# Side-chain swaps in a nanobody against a Malassezia inhibitor I9 domain

How does a binder grip a surface that is both oily and acidic? The site on this target, an inhibitor I9 domain-containing protein from Malassezia, mixes strands bearing hydrophobic side chains with aspartates and a glutamate, which are costly to bury without polar partners.

Target sequence: MQSFVIIFKDGVPDAELDRQAQRVSELGGEIAHRYTASFLRGFSARLPDSLAEQLRQETEGQRHPTIDYIEPDQPMKMQ

Starting nanobody: DVQLVESGGGLVQPGGSLRLSCAASESTIGLYSMAWYRQGPGEQRELVAVINARLTQKYADSVKGRFTISRDNAKNMVYLLMSNLRPEDTAVYYCNRIKPGPWGQGTQVTVSS

Predicted complex (target, then binder):
């Protein structure tokens, strides 16, 4: 599993953020940290590769109803 | 390790402007959301502005309309243009990812008459 930062669209209720975090856990992910600034809400999580790929494709296509984007949660370091 | 070096701070009068710069030493920052944070005297560090990999910007309400975050990925730079500065903007300003890695020394901004 790899770590990701998951950022929600503006206006998503806290209850929906919580529901998505629970779904991530149910699908084999692990929630690590919450981001609670009013203009940047989301969480970091370790994700199974299949869930990470699904979320990446849905958000790149702008088709996820509540998640705005995901990005890697790794140090900024060149290979 | 990637190092982040903030610069451009200084002493400025209320209503003034400053442009902060953040240099990343050895990374391709274009894959990450980048952010400016600030920490005032006796305060906790707070998130001020974010720019994501698709160049969408978001701001804390306290700075919206006055601050502009931008980036130049070819140069590994992030900027914060601060306008109409107020005494409450006095802080050490830091850049980082939205999941923060190691903090730099920051750059001091002091707004005083």
């Amino acid at each position: 599993m790899q770590s990701f930062v998951i950022i929600f669209k503006d206006g998503v209720p806290d209850a929906e953020l919580d529901r998505q975090a629970q779904r991530v856990s149910e699908l084999g992910g692990e929630i690590a940290h919450r981001y609670t600034a009013s203009f940047l809400r989301g969480f970091s999580a370790r994700l199974p590769d299949s869930l990470a790929e699904q979320l990446r494709q849905e958000t790149e296509g702008q088709r996820h109803p509540t998640i705005d984007y995901i990005e890697p949660d790794q140090p900024m370091k060149m290979q | 390790d990637v190092q982040l070096v903030e610069s451009g701070g200084g002493l400025v009068q209320p209503g003034g402007s400053l442009r902060l710069s953040c240099a990343a030493s050895e990374s391709t920052i274009g894959l990450y959301s980048m952010a400016w944070y600030r920490q005032g005297p006796g305060e906790q560090r707070e998130l001020v502005a974010v720019i994501n990999a698709r160049l969408t910007q978001k701001y804390a309400d306290s700075v919206k309309g006055r601050f502009t975050i931008s980036r130049d990925n070819a140069k590994n730079m992030v900027y914060l243009l601060m306008s109409n500065l107020r005494p409450e903007d006095t802080a050490v300003y830091y850049c980082n990812r939205i999941k923060p890695g190691p903090w730099g020394q920051g750059t001091q901004v002091t707004v005083s008459s």

All structures and outcomes here were computed from models of the interface, not measured. Numbering runs sequentially along each chain rather than by an antibody scheme.

In the starting design, which was the first lead, the nanobody's CDR3 residue Ile98 lay against the target's Val5, Ile7 and Leu40. Its CDR1 ran along the target's stretch from Glu71 to Met76, while CDR2 and the framework covered the target's Phe39 and Tyr69. Each variant carried two nanobody swaps and was compared with the current lead.

1. Y32E+R54W was computed to be unfavorable. In CDR1, Tyr32 had rested against the target's Pro72 and Met76, whereas glutamate only grazed that stretch and brought negative charge toward an acidic surface. Trp54 in CDR2 gained contact with the target's Tyr69, apparently too little to compensate.

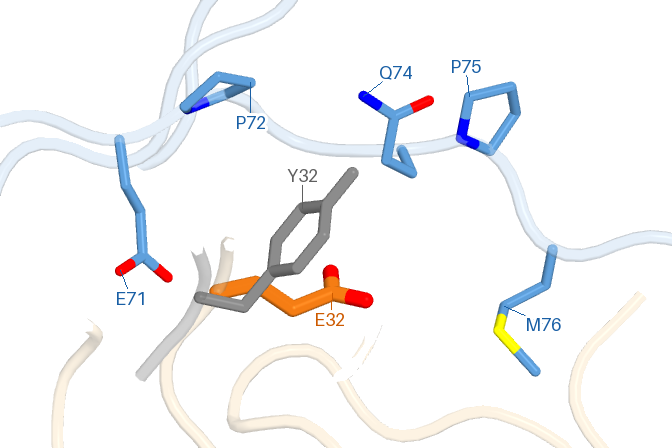
Y32E near the target's Glu71, Pro72 and Met76, with the old side chain gray, the new one orange and target residues blue. The close-ups each come from a single predicted structure, whose polar contacts are dashed; some don't hold up in repeat predictions, and the text doesn't count them.

2. With R97D+K99R, both in CDR3, the computed result was essentially unchanged, and the lead stayed. Asp97 lost arginine's hydrogen bond to the backbone of the target's Gln74. Arg99 picked up a bond to that backbone and kept lysine's salt bridge with the target's Asp73, so the swaps may have offset each other.

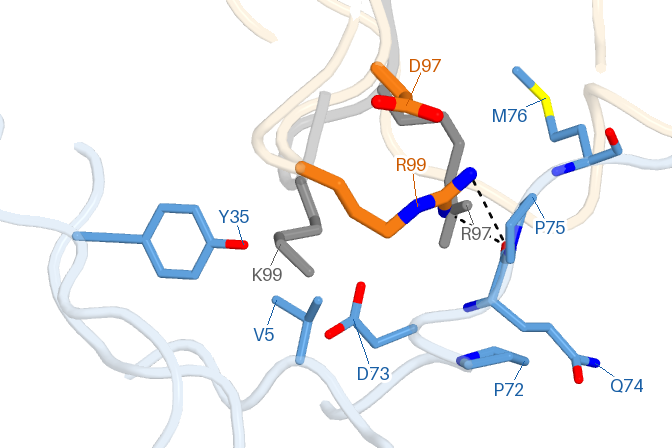
R97D and K99R beside the target's Tyr35, Asp73 and Gln74.

3. T28I+Y32W, both in CDR1, was computed to be favorable and became the current lead. Thr28 had only brushed the target's Met78, but Ile28 settled against its Pro75. Trp32 traded tyrosine's contacts for hydrogen bonding to the target backbone at Pro72 and Asp73, a suitable use of the indole NH. The nanobody's Arg97 left the target's Gln74 and Met76 and formed a salt bridge with Asp73. Either swap could explain the gain.

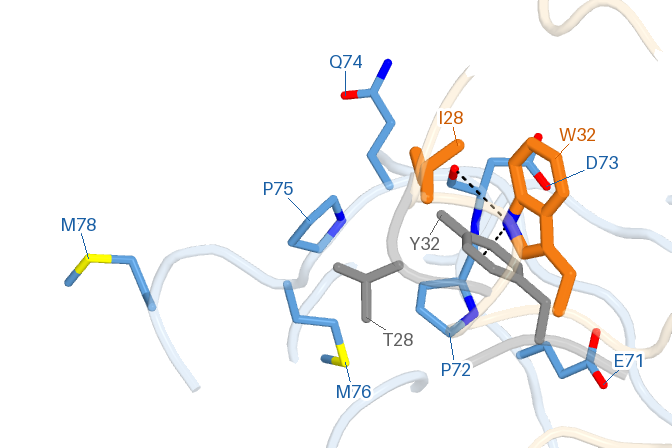
T28I and Y32W along the target's Pro72, Asp73, Pro75 and Met78.

4. For I28N+N52D, the computed effect was unfavorable. Polar Asn28 gave up isoleucine's contact with the target's Pro75. In CDR2, Asp52 still touched the target's Tyr69 but sat close to its Asp68, where like charges probably repelled.

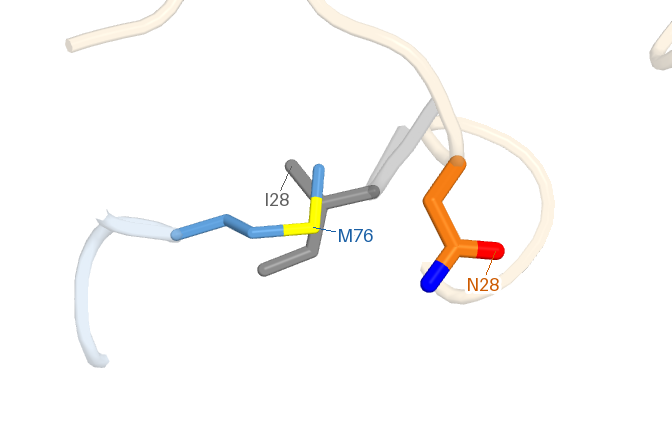
I28N near the target's Met76, with the old binder laid onto the new pose.

5. S33Y+I98M was computed to be strongly unfavorable. Little Ser33 in CDR1 had hydrogen-bonded to the target's Tyr69 and Glu71, and tyrosine kept only the Tyr69 bond while reaching toward Ile7 and Leu40. Met98 lost the target's Val5 and Ile7. The pose shifted and the nanobody's Lys58 parted from the target's Asp10, suggesting that the new side chains did not fit the old arrangement.

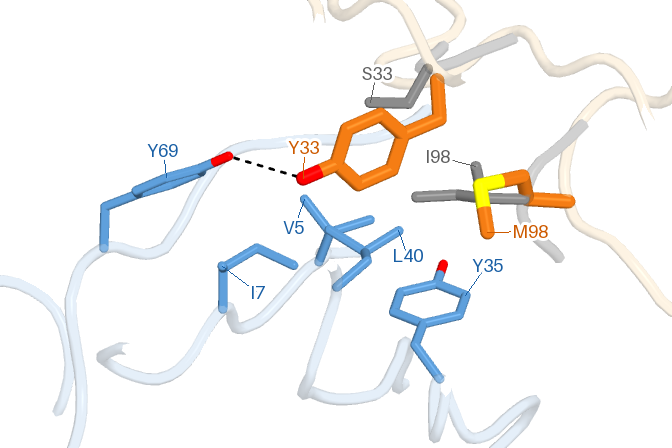
S33Y and I98M by the target's Ile7, Leu40 and Tyr69, with the old binder laid onto the new pose.

6. I28H+K99V came out as unfavorable in the computation. His28 made no lasting contact where isoleucine had met the target's Pro75. Val99 preserved contact with the target's Val5 but, being uncharged, could not replace lysine's salt bridge to Asp73.

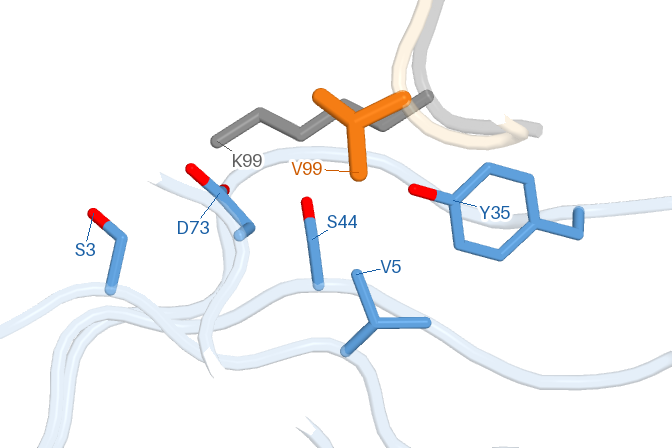
K99V beside the target's Val5, Tyr35 and Asp73.

7. The pair N52S+K99A was computed to be highly unfavorable. Ser52 scarcely reached the target's Tyr69, which asparagine had leaned against. Ala99 touched the target's Tyr35 but lost both Val5 and the Asp73 salt bridge. Lysine probably suits this spot because it offers a hydrocarbon stem and a charged tip.

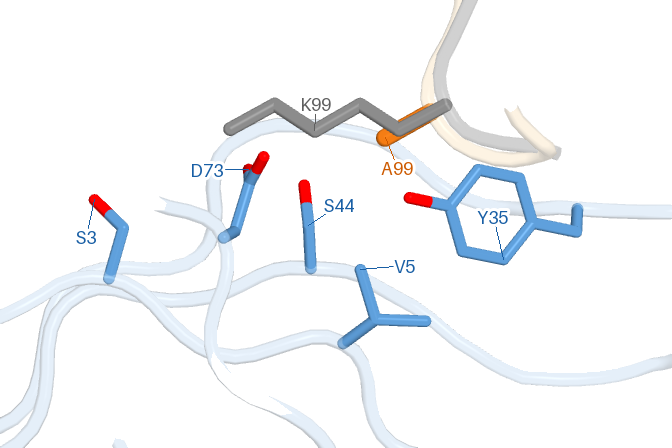
K99A near the target's Val5, Tyr35 and Asp73.

8. L31Y+R97Y had a large, unfavorable computed effect. Leu31 in CDR1 had lain against the target's Pro75, while tyrosine merely skimmed Glu71. Tyr97 found no stable partner, forfeiting arginine's salt bridge with the target's Asp73.

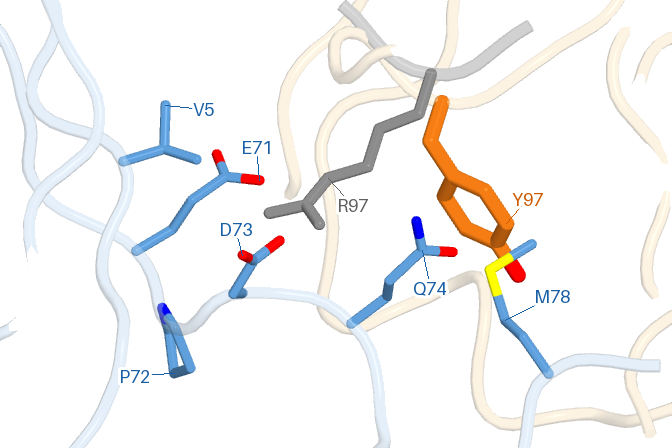
R97Y near the target's Glu71, Asp73 and Gln74.

9. Y59F+R97L was computed to be very unfavorable. Position 59 in CDR2 only grazed the target's Phe39, with or without its hydroxyl. Leu97 touched the target's Gln74 but offered Asp73 no charge, which made it the likelier cause.

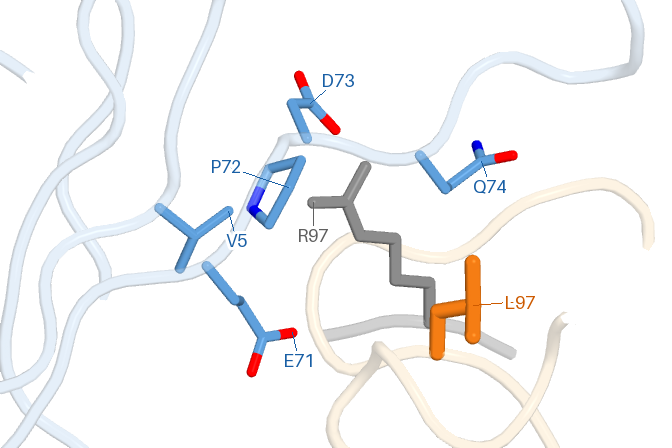
R97L beside the target's Asp73 and Gln74.

10. For I28H+I98M, the computed outcome was sharply unfavorable. His28 again missed the target's Pro75. Met98 touched the target's Tyr35 and Leu40 and made a backbone hydrogen bond to Tyr35, but abandoned Val5 and Ile7. Its neighbor Lys99 also lost the salt bridge to the target's Asp73, hinting that branched isoleucine helped position the loop.

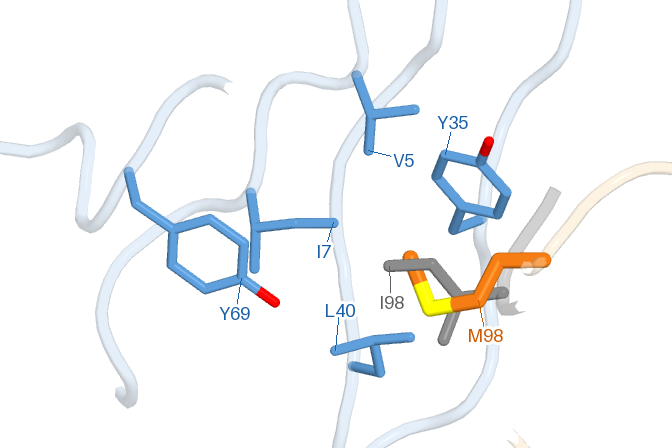
I98M among the target's Val5, Ile7, Tyr35 and Leu40.

11. L31N+R54Q was computed to be markedly unfavorable. Asn31 lost leucine's nonpolar contact with the target's Pro75. Arg54 formed a salt bridge with the target's Asp68 in the current lead, and neutral glutamine drifted out of contact. The nanobody's Lys58 picked up Asp68, but its Trp32 lost the bond to the target's Pro72 backbone.

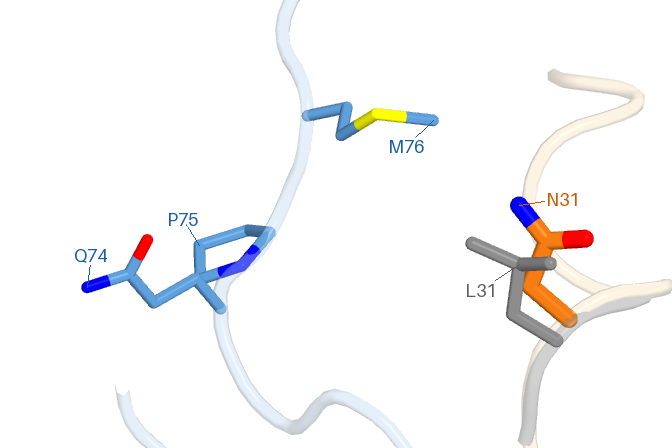
L31N near the target's Gln74, Pro75 and Met76.

12. With L31D+R54A, the change was computed to be unfavorable. Asp31 left the target's Pro75, and Ala54 could not pair with its Asp68. The nanobody's Trp32 kept its backbone bonds to the target and took up Pro75, which may be why the penalty was milder than in the previous variant.

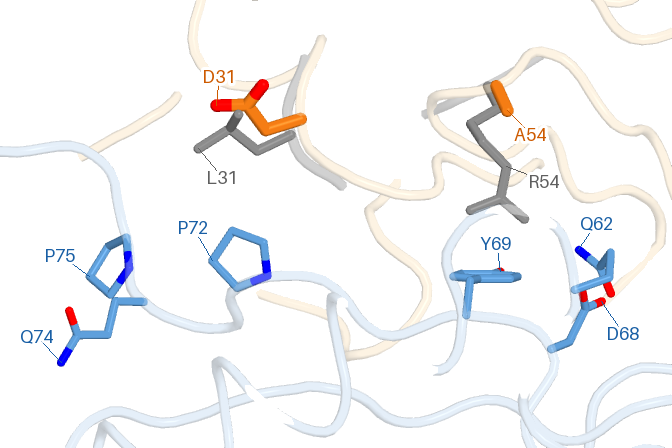
L31D and R54A with the target's Asp68, Tyr69 and Pro75.

13. R54K+R97Y proved strongly unfavorable in the computation. Lys54 kept the positive charge yet failed to hold the target's Asp68, perhaps for want of arginine's reach. Tyr97 met the target's Gln74 but again sacrificed the salt bridge to Asp73.

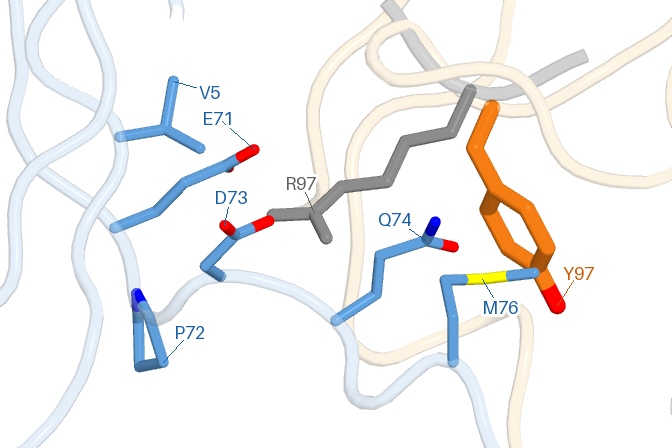
R97Y beside the target's Asp73, Gln74 and Met76.

14. L31F+I98A was computed to be heavily unfavorable. Phe31 was hydrophobic but, like tyrosine, missed the target's Pro75, so shape seemed to matter there. Ala98 only brushed the target's Leu40 and no longer covered Val5 or Ile7.

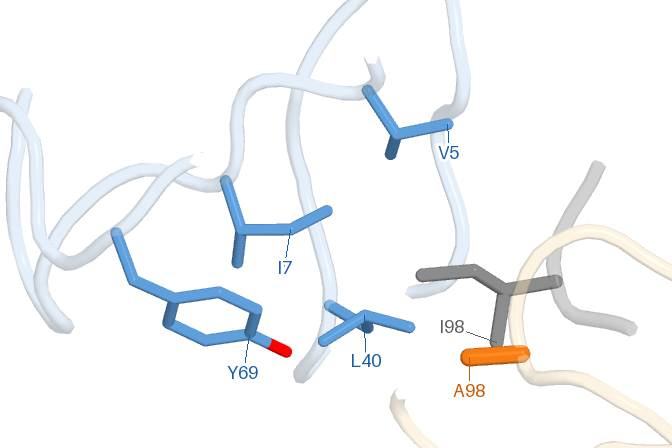
I98A facing the target's Val5, Ile7 and Leu40.

15. The computed effect of R54S+I98V was unfavorable. Ser54 dropped the salt bridge with the target's Asp68. Val98, just one carbon smaller than isoleucine, held the target's Leu40 but fell short of Val5 and Ile7.

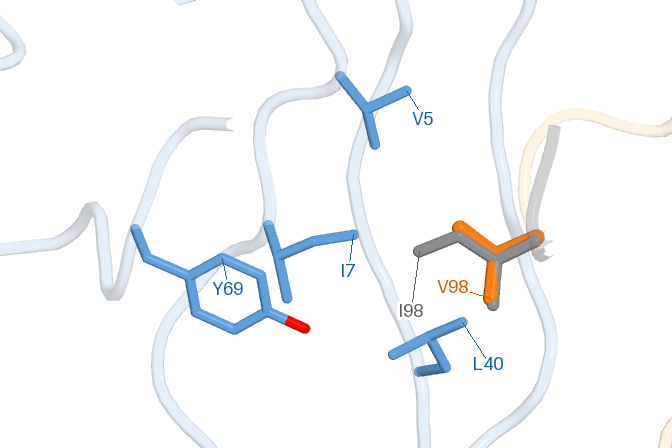
I98V facing the target's Val5, Ile7 and Leu40.

16. L31I+Y59F was computed to be favorable and took over as the current lead. Ile31 kept leucine's contact with the target's Pro75 and added Gln74, while Phe59 still only grazed the target's Phe39. The contacts pointed to isoleucine's earlier branching as the better fit, though neither swap was tested alone.

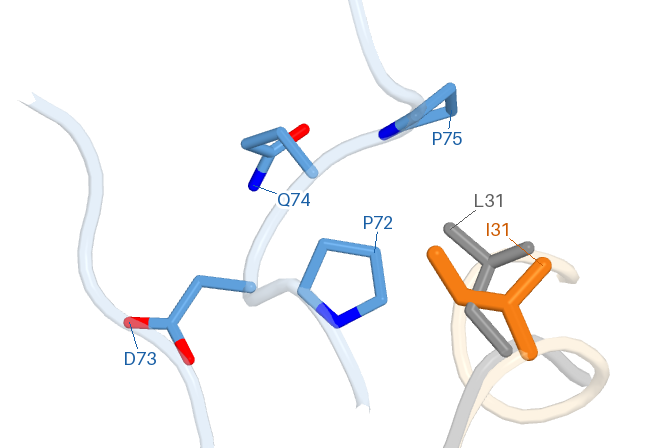
L31I beside the target's Gln74 and Pro75.

17. W32F+I98N was computed to be severely unfavorable, and the lead stood. The complex could not be modelled reliably, so the new contacts were unknown. Phenylalanine lacks the NH available for bonding to the target's Pro72 and Asp73 backbone, and asparagine is a polar stand-in for a side chain that had covered the target's Val5, Ile7 and Leu40. Either could have unsettled the pose.

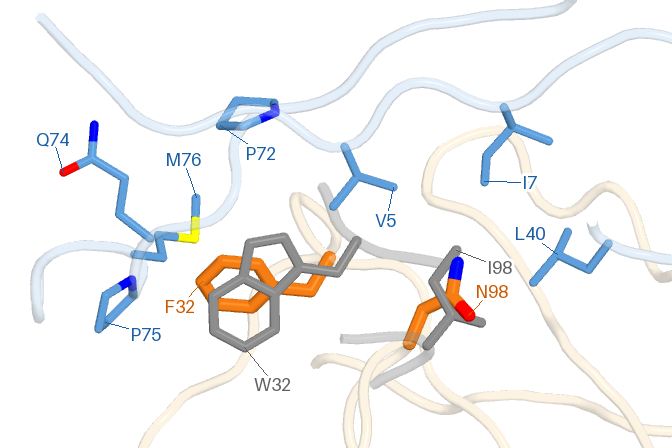
W32F and I98N with the target's Val5, Ile7, Leu40 and Pro72.

The best design overall was variant 16, carrying T28I+L31I+Y32W+Y59F. It was computed to be far more favorable than the start, with a confidently predicted interface, though whether it really binds is unknown.

Final nanobody: DVQLVESGGGLVQPGGSLRLSCAASESIIGIWSMAWYRQGPGEQRELVAVINARLTQKFADSVKGRFTISRDNAKNMVYLLMSNLRPEDTAVYYCNRIKPGPWGQGTQVTVSS

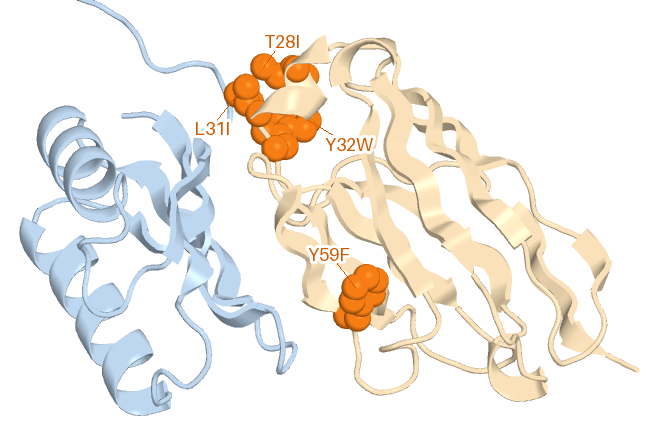
The final complex, with the target pale blue, the nanobody pale orange and side chains that differ from the start as orange spheres.

Because the swaps came in pairs, the lessons for single positions are inferences. The predictions favor isoleucine at nanobody position 98, spanning the target's Val5, Ile7 and Leu40. They favor positive charges on either side of it, with Arg97 pairing with the target's Glu71 and Asp73, and Lys99 with Asp73. In CDR1, they favor branched aliphatic side chains at 28 and 31 against the target's Pro75, tryptophan at 32 to bond with the target backbone, and a small hydrogen-bonding serine at 33 for the target's Tyr69 and Glu71.

The nanobody's Leu47, Val50, Lys58 and Ala60 covered the target's Phe39 and Leu40, with Lys58 also pairing with Asp10, but these were never varied. The predictions also favor keeping Asn52 against the target's Tyr69 and, more tentatively, Arg54, whose salt bridge to the target's Asp68 was not among the final design's main contacts.

The changes to avoid, by these predictions, are smaller, polar or unbranched side chains at nanobody position 98, polar ones at 28, aromatic or polar ones at 31, and bulk at 33. So are acids at 32 or 52, and any net loss of the salt bridges to the target's Asp73.